Mutating a minibinder against an arginine decarboxylase proenzyme

The target is the arginine decarboxylase proenzyme from the TACK group, with the sequence: MQATQIAQGKIPVIGKHYYGEAYGIDPELLSDEERLRRIVIRAAELANMHLVEVNSWRFKGGDKEGVSVIALVLESHIAVHTWPAYGYATVDVYTCGERSDPLTAFRYITAQLRPKRYTINYSDRSYRYPK

The starting minibinder has the sequence: GSEELRRREQALKSRLFEVMDKLVDVAASEGALSPEARRARERLIREMQEIIAEGAKLSPKFADMLREFYEATLERVAELLEEAARKAQ

Computed backbone of the complex, before any changes:
Amino acid sequence: MQATQIAQGKIPVIGKHYYGEAYGIDPELLSDEERLRRIVIRAAELANMHLVEVNSWRFKGGDKEGVSVIALVLESHIAVHTWPAYGYATVDVYTCGERSDPLTAFRYITAQLRPKRYTINYSDRSYRYPK
Amino acid sequence: GSEELRRREQALKSRLFEVMDKLVDVAASEGALSPEARRARERLIREMQEIIAEGAKLSPKFADMLREFYEATLERVAELLEEAARKAQ
């Protein structure tokens, strides 16, 4: 009974984590800090995730050139990191919000990046009774 | 109620995501420029338009979100088809 009720949605801490990699992206898009910020902000809005702060950096020079965007939301975070030299980005969307839709945020970010291909992974990080 | 609305929106989003993936796969395939691939893309595009129309019956904001996905997907498809045409030269 207790385990069945817990499995049926009475979980005290929710953790929904969508993450993946995107390939074959236009390097100019991956270098555009302001556009990447707007993509992350819009993704949070569409996912019913409430922005607290958005920080971004554009790293210049050499093989390390790229952009990082990290959004702190009430429910947890969104992170995008880019490597324009490789047409490559990583995307993380993590939320503790029951009404948040991290899949929509993840799919929005990847759709706006227009990759040739991407991966998507899901991890349920909700509290479970340990054995 | 609002739970029913959320369920209907989730179903439409799931369908849209599946169609988006299929459409991009067709545009990225070896035979992307074939008549068969063109017919498949046309069918998938119509399905996305139907999903958006259904979404508009639920709310204008939801339909606007679906259109953002649709427009981004069509841009990607156009890029893939242009690349395929260049390789065929």

Every verdict on binding comes from a computed assessment of a predicted structure, and nothing is measured.

The first mutant, Q10→Y + K13→S + F17→W, alters the binder's first helix. Q10 grazes the target's D101, K13 forms a salt bridge with D101 and a hydrogen bond to T104, and F17 rests against L103 and R107. The mutant ranks worse than the starting design, which remains the baseline. W17 keeps the phenylalanine's partners and adds T104, but Y10 and S13 make no lasting contact. The lost charge pair is a plausible cause, though the three mutations cannot be separated.

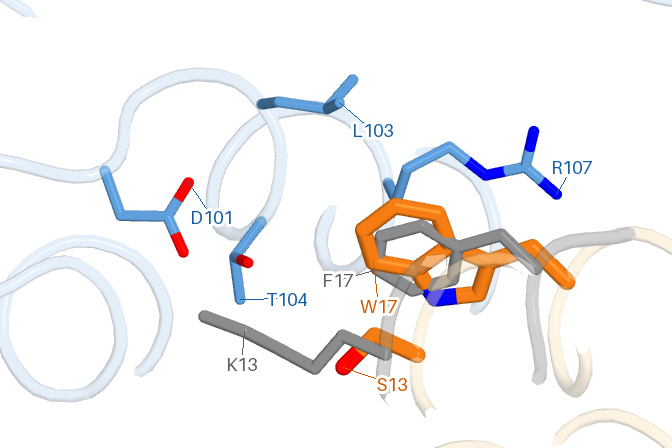
F17→W and K13→S near the target's D101, L103, T104 and R107, with old side chains gray, new ones orange and target residues blue. These views use one predicted model apiece and draw its polar contacts as dashes; the description keeps to bonds found in a majority of the models.

F69→L changes a ring on the binder's third helix that lies against the target's T104, R107, Y108 and A111. Predicted binding is weaker. Leucine retains only Y108, which suggests that hydrophobicity alone is insufficient and that a broad ring is needed to span this patch of target helix.

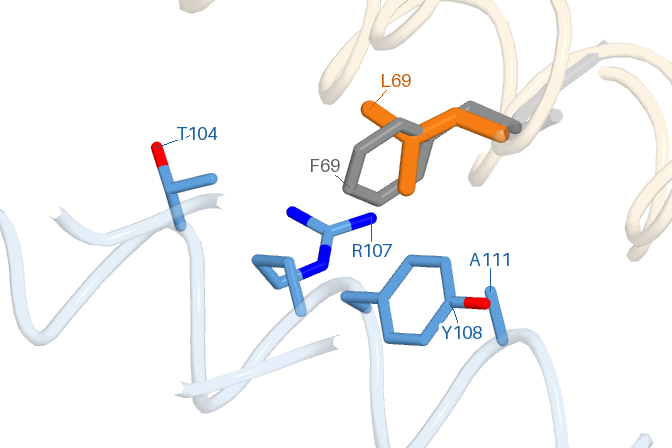
F69→L with the target's T104, R107, Y108 and A111.

F17→H + F69→N replaces both phenylalanines, which together cover the target helix from L103 to A111. This mutant is expected to be a far weaker binder. Neither new residue holds a contact, and the binder adopts a different pose. Smaller, polar side chains probably cannot supply the nonpolar surface that seats it.

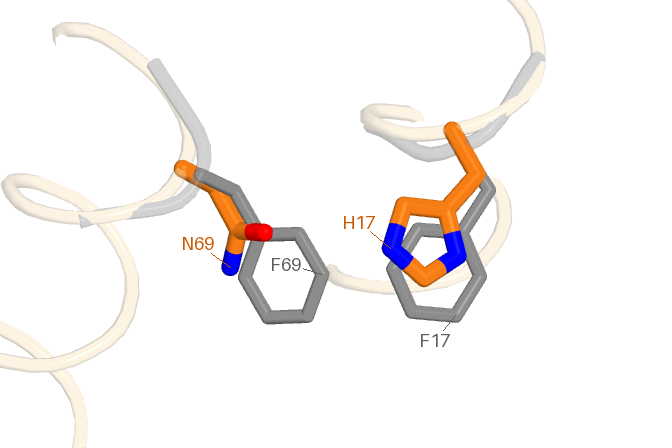
F69→N and F17→H, with the old binder laid onto the new pose and no target residue close enough to draw.

In R76→Q, the original third-helix arginine lies against the target's R114 and K116 and donates a hydrogen bond to the backbone of P115. The mutation is computed to be favorable, and it enters the baseline. Glutamine keeps the backbone bond and the R114 contact, while the binder's L80 now meets K116. The likely benefit is that the hydrogen bond survives without a positive charge between two basic target residues.

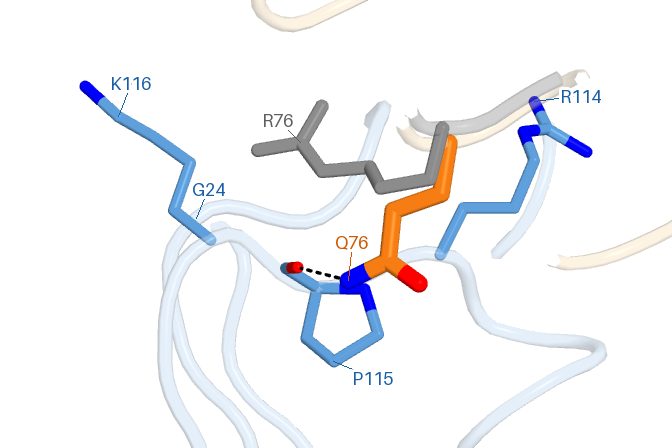
R76→Q with the target's R114, P115 and K116.

Further along that helix comes E79→D + L80→Y. E79 forms a salt bridge with the target's R114 but also sits near its like-charged D26, and L80 leans on K116. The pair ranks worse than the baseline. D79 keeps the salt bridge, and Y80 touches K116 and adds a hydrogen bond to its backbone, so the contacts offer no clear explanation.

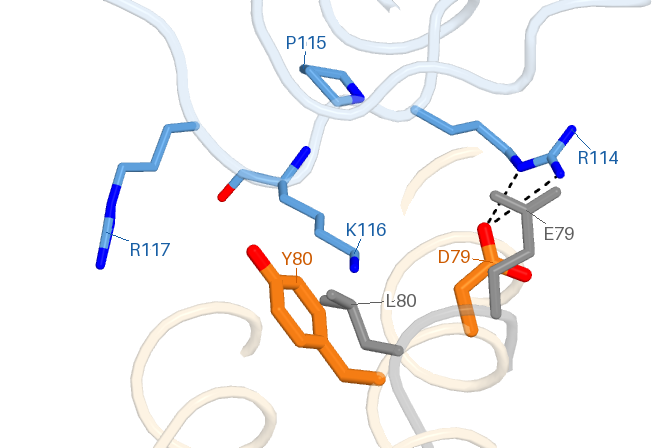
L80→Y and E79→D beside the target's R114, P115, K116 and R117.

S2→E + E79→D + E83→D combines a change at the binder's N-terminus, where S2 has no regular partner, with shorter acids at the salt bridges to the target's R114 and K116, respectively. The mutant is predicted to bind more tightly and becomes the baseline. Both bridges persist, while E2 finds no firm contact. D79 is no longer close to the target's D26, which may relieve repulsion, although no single mutation can be credited. Its presence here makes L80→Y the likelier culprit in the previous mutant.

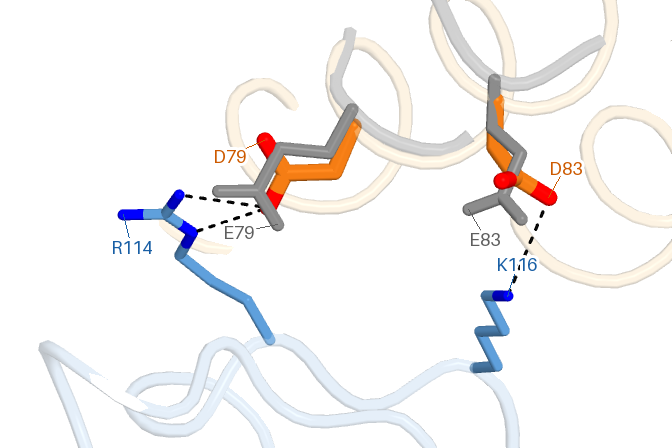
E79→D and E83→D with the target's R114 and K116.

E68→Y + D79→Q removes two acids from the third helix. E68 pairs with the target's R42 and both touches and hydrogen-bonds to Y108, while D79 pairs with R114. Predicted binding is much weaker. The complex cannot be modelled reliably, so the new contacts are unknown, but giving up two salt bridges to a basic surface is a reasonable explanation.

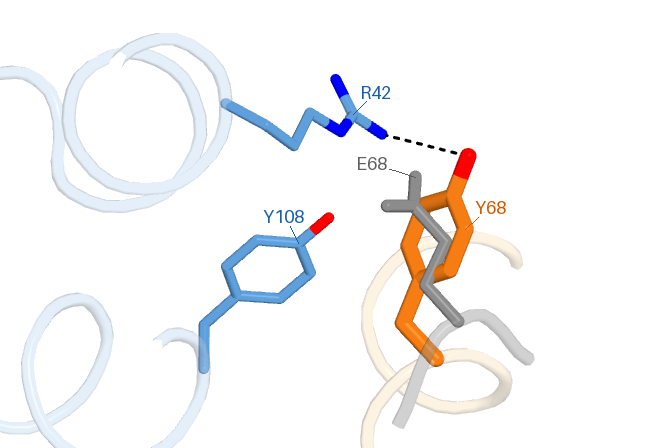
E68→Y near the target's R42 and Y108.

D64→E + Q76→R lengthens a third-helix acid that has no consistent target contact and restores arginine where glutamine touches the target's R114 and bonds to the P115 backbone. The combination is computed to be unfavorable. E64 just reaches the target's R42, and R76 keeps the backbone bond while lying against R114, P115 and Y118. The binder's D21 also loses its hydrogen bond to Y118. The result agrees with the earlier inference that positive charge is unwelcome at position 76.

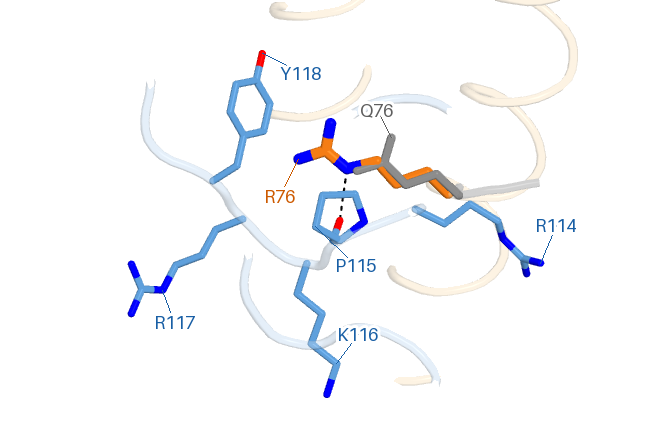
Q76→R with the target's R114, P115, K116, R117 and Y118.

In F69→S + D79→E + K87→M, the outgoing residues are the ring against the target's T104, R107 and Y108, the acid paired with R114, and a lysine near the like-charged K116. The mutant ranks far worse, and no dependable pose emerges. Given that even leucine falls short at position 69, the tiny, polar serine is the leading suspect.

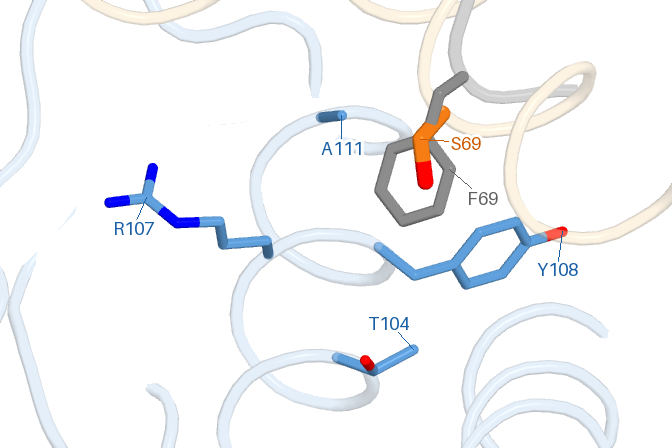
F69→S with the target's T104, R107, Y108 and A111.

L44→Y lies in the binder's second helix, where leucine has no persistent contact with the target. Predicted binding is essentially unchanged, and the mutation is not kept. Tyrosine also stays out of the interface. Elsewhere, the binder's F69 regains contact with the target's A111, while its K13 and D21 lose hydrogen bonds to T104 and Y118, with no evident net effect.

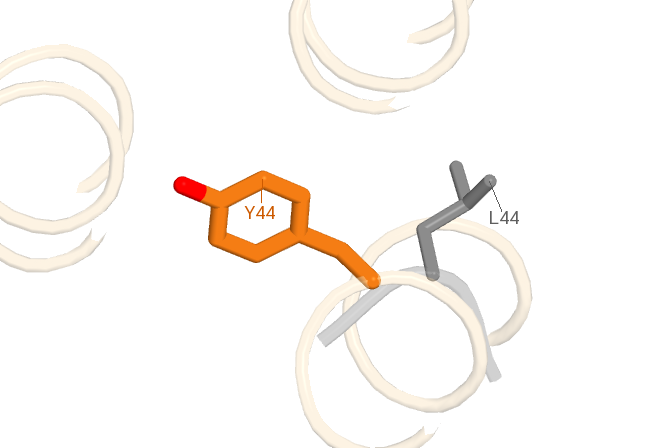
L44→Y, with no target residue close enough to draw.

F17→Y + Q76→M adds a hydroxyl to the ring on the target's L103 and R107 and replaces the amide that bonds to its P115 backbone. The mutant is predicted to bind more weakly. Y17 keeps both partners and gains a hydrogen bond to T104. M76 touches A111, R114, P115 and Y118, but its side chain cannot donate the backbone bond. Wider packing may be poor compensation for that bond, though the tyrosine could also contribute.

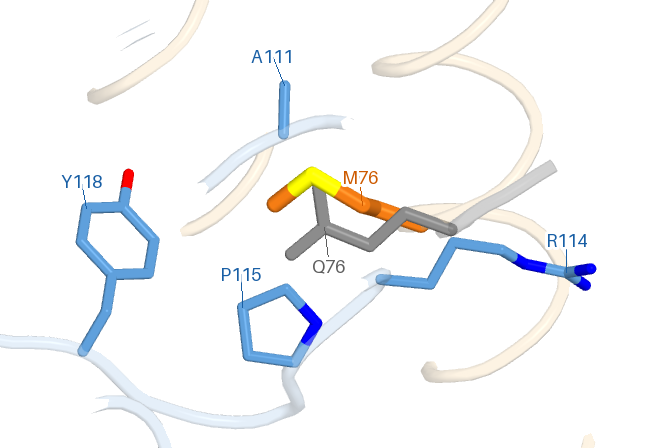
Q76→M with the target's A111, R114, P115 and Y118.

M20→D + E75→L + D83→E spans the first and third helices. M20 brushes the target's R107 and A111, E75 forms a salt bridge with R114, and D83 forms one with K116. The result is expected to be a much weaker binder. D20 gains a bridge to R107 and E83 keeps the one to K116, whereas L75 touches R114 without a charge pair. Placing a carboxylate beside the nonpolar patch may cost more than its new bridge returns, but the mutations are not isolated.

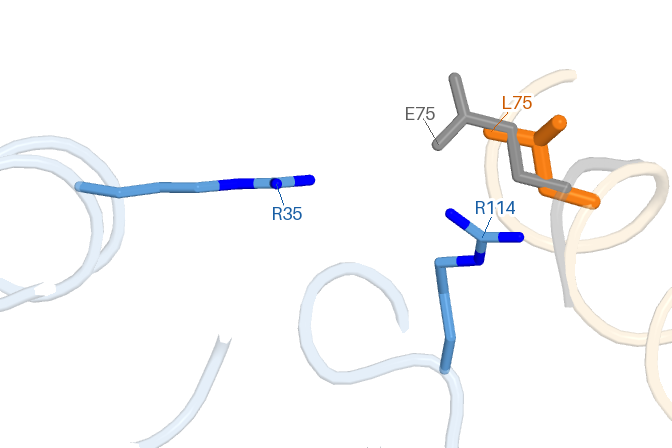
E75→L with the target's R35 and R114.

F17→I + D79→S + L80→I changes the binder residues that meet, in order, the target's L103 and R107, its R114, and its K116. These mutations are computed to be strongly unfavorable. I17 retains only R107, S79 loses the salt bridge and merely skims K116, and I80 still touches K116. Reduced nonpolar coverage and the missing charge pair probably outweigh new contacts from the binder's R6 and Q10 to the target's R99 and D101.

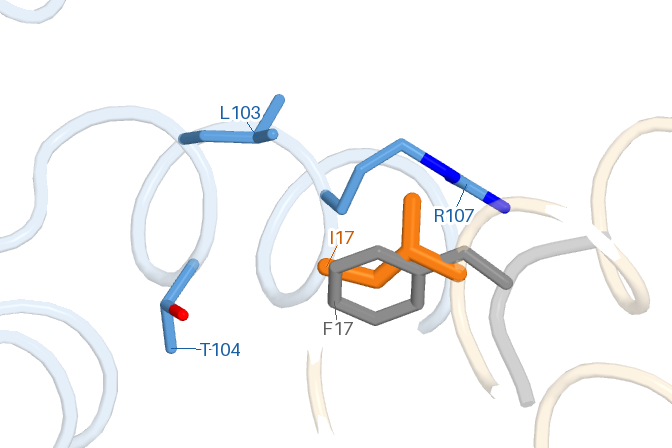
F17→I with the target's L103, T104 and R107.

G31→S affects a binder loop, at a glycine with no lasting target contact. It ranks about level with the baseline and is not carried forward. Serine likewise finds no partner, and the loop appears to tolerate the small side chain.

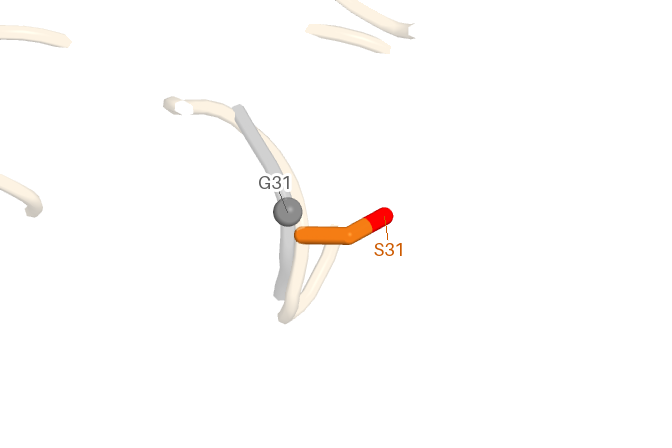
G31→S, with no target residue near enough to be shown.

K13→E reverses the charge of the first-helix residue that pairs with the target's D101 and hydrogen-bonds to T104. Predicted binding is far weaker. Glutamate keeps a hydrogen bond to T104 but now places a negative charge next to D101. Since this is the only mutation, the switch from attraction to repulsion is the probable cause. Although much of the site is basic, this corner evidently favors a cation.

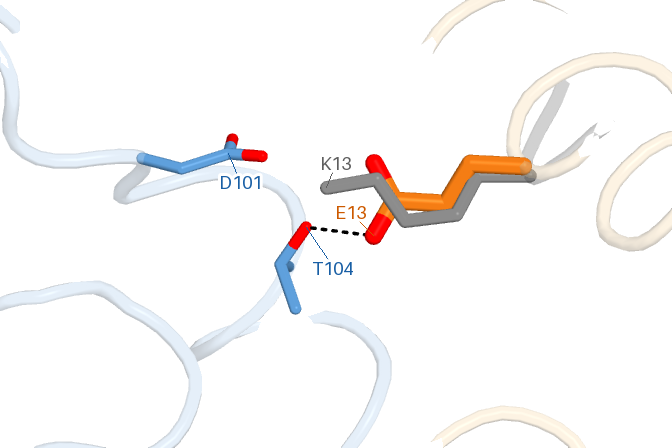
K13→E with the target's D101 and T104.

V24→A + D64→E alters a first-helix and a third-helix residue, neither of which is in regular contact with the target. The mutant ranks better, and both mutations join the baseline. A24 remains out of contact and E64 only grazes the target's R42, so the contacts explain little, though a longer acid could add some attraction. The result also points to Q76→R as the liability in the earlier mutant containing E64.

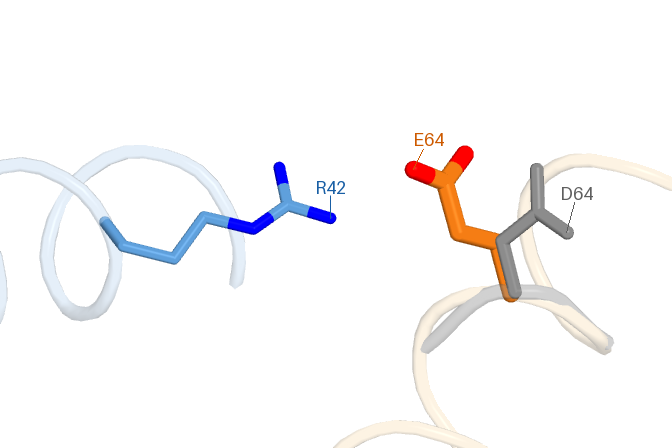
D64→E near the target's R42.

K13→E + D21→W + M65→F changes the lysine paired with the target's D101, the aspartate that bridges to R107 and hydrogen-bonds to Y118, and the third-helix methionine resting on L46. This mutant is predicted to bind far more weakly, and its placement is too uncertain to assign contacts. The charge reversal is costly even alone, so the effects of the two aromatic residues remain unknown.

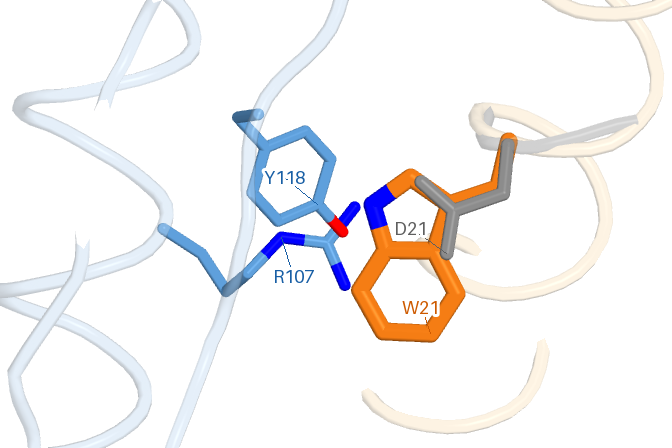
D21→W near the target's R107 and Y118, with the mutant laid onto the earlier design's pose.

E75→D shortens an acid that lies along the target's R114 and forms a salt bridge with it. The mutation is computed to be roughly neutral and is not adopted. D75 still touches R114 but loses the bridge. That bridge seems dispensable, perhaps because the binder's D79 also pairs with this arginine.

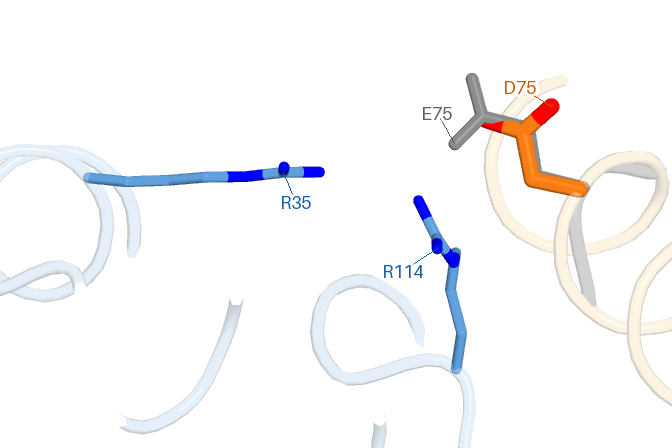
E75→D with the target's R35 and R114.

In E2→D + F69→Y + D79→P, the original E2 lightly touches the target's R99, F69 covers T104, R107, Y108 and A111, and D79 pairs with R114. The mutant ranks far worse. D2 and P79 hold no contacts, while Y69 keeps R107 and Y108, bonds to the T104 backbone and loses A111. Proline removes a salt bridge and probably disturbs the third helix, so the tyrosine cannot be judged separately.

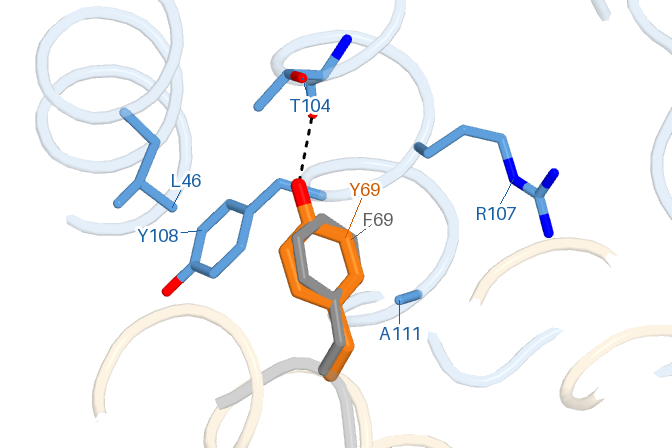
F69→Y with the target's L46, T104, R107, Y108 and A111.

The best design overall carries S2→E + V24→A + D64→E + R76→Q + E79→D + E83→D. It ranks far better than the starting design, and its interface is predicted with confidence.

Its sequence is: GEEELRRREQALKSRLFEVMDKLADVAASEGALSPEARRARERLIREMQEIIAEGAKLSPKFAEMLREFYEATLEQVADLLEDAARKAQ

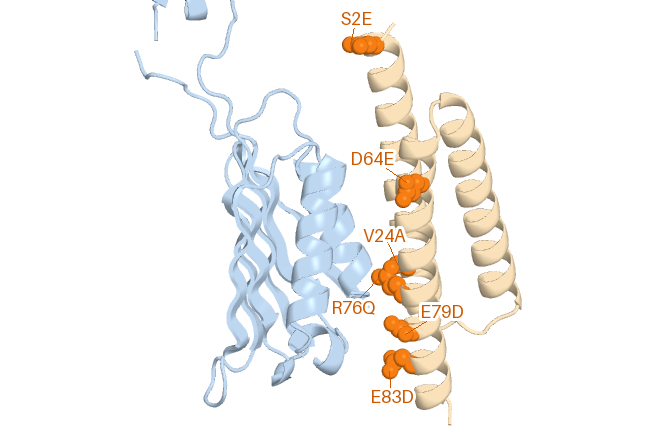
The final complex, with the target pale blue, the binder pale orange and side chains that differ from the start as orange spheres.

Against this target, the predictions favor a nonpolar center surrounded by well-matched charges. Phenylalanines at binder positions 17 and 69 cover the target helix from L103 to A111, with the evidence clearest for F69. The binder's M65 and A72 add contacts to the target's L46 and A111. Position 13 favors a positive side chain opposite the target's D101. Acids at binder positions 21, 68, 79 and 83 meet the target's R107, R42, R114 and K116, respectively, although their individual contributions are not isolated. Position 76 favors a neutral hydrogen-bond donor, such as glutamine, directed at the target's P115 backbone, with the binder's L80 resting against K116 nearby.

The predictions disfavor smaller or polar replacements for the two rings, an acid at position 13 and arginine at position 76. Every mutant that removes the charge at position 79 also ranks far worse, though always alongside other mutations. Added contacts alone are a poor guide, since several mutants gain hydrogen bonds or packing and are still predicted to bind more weakly.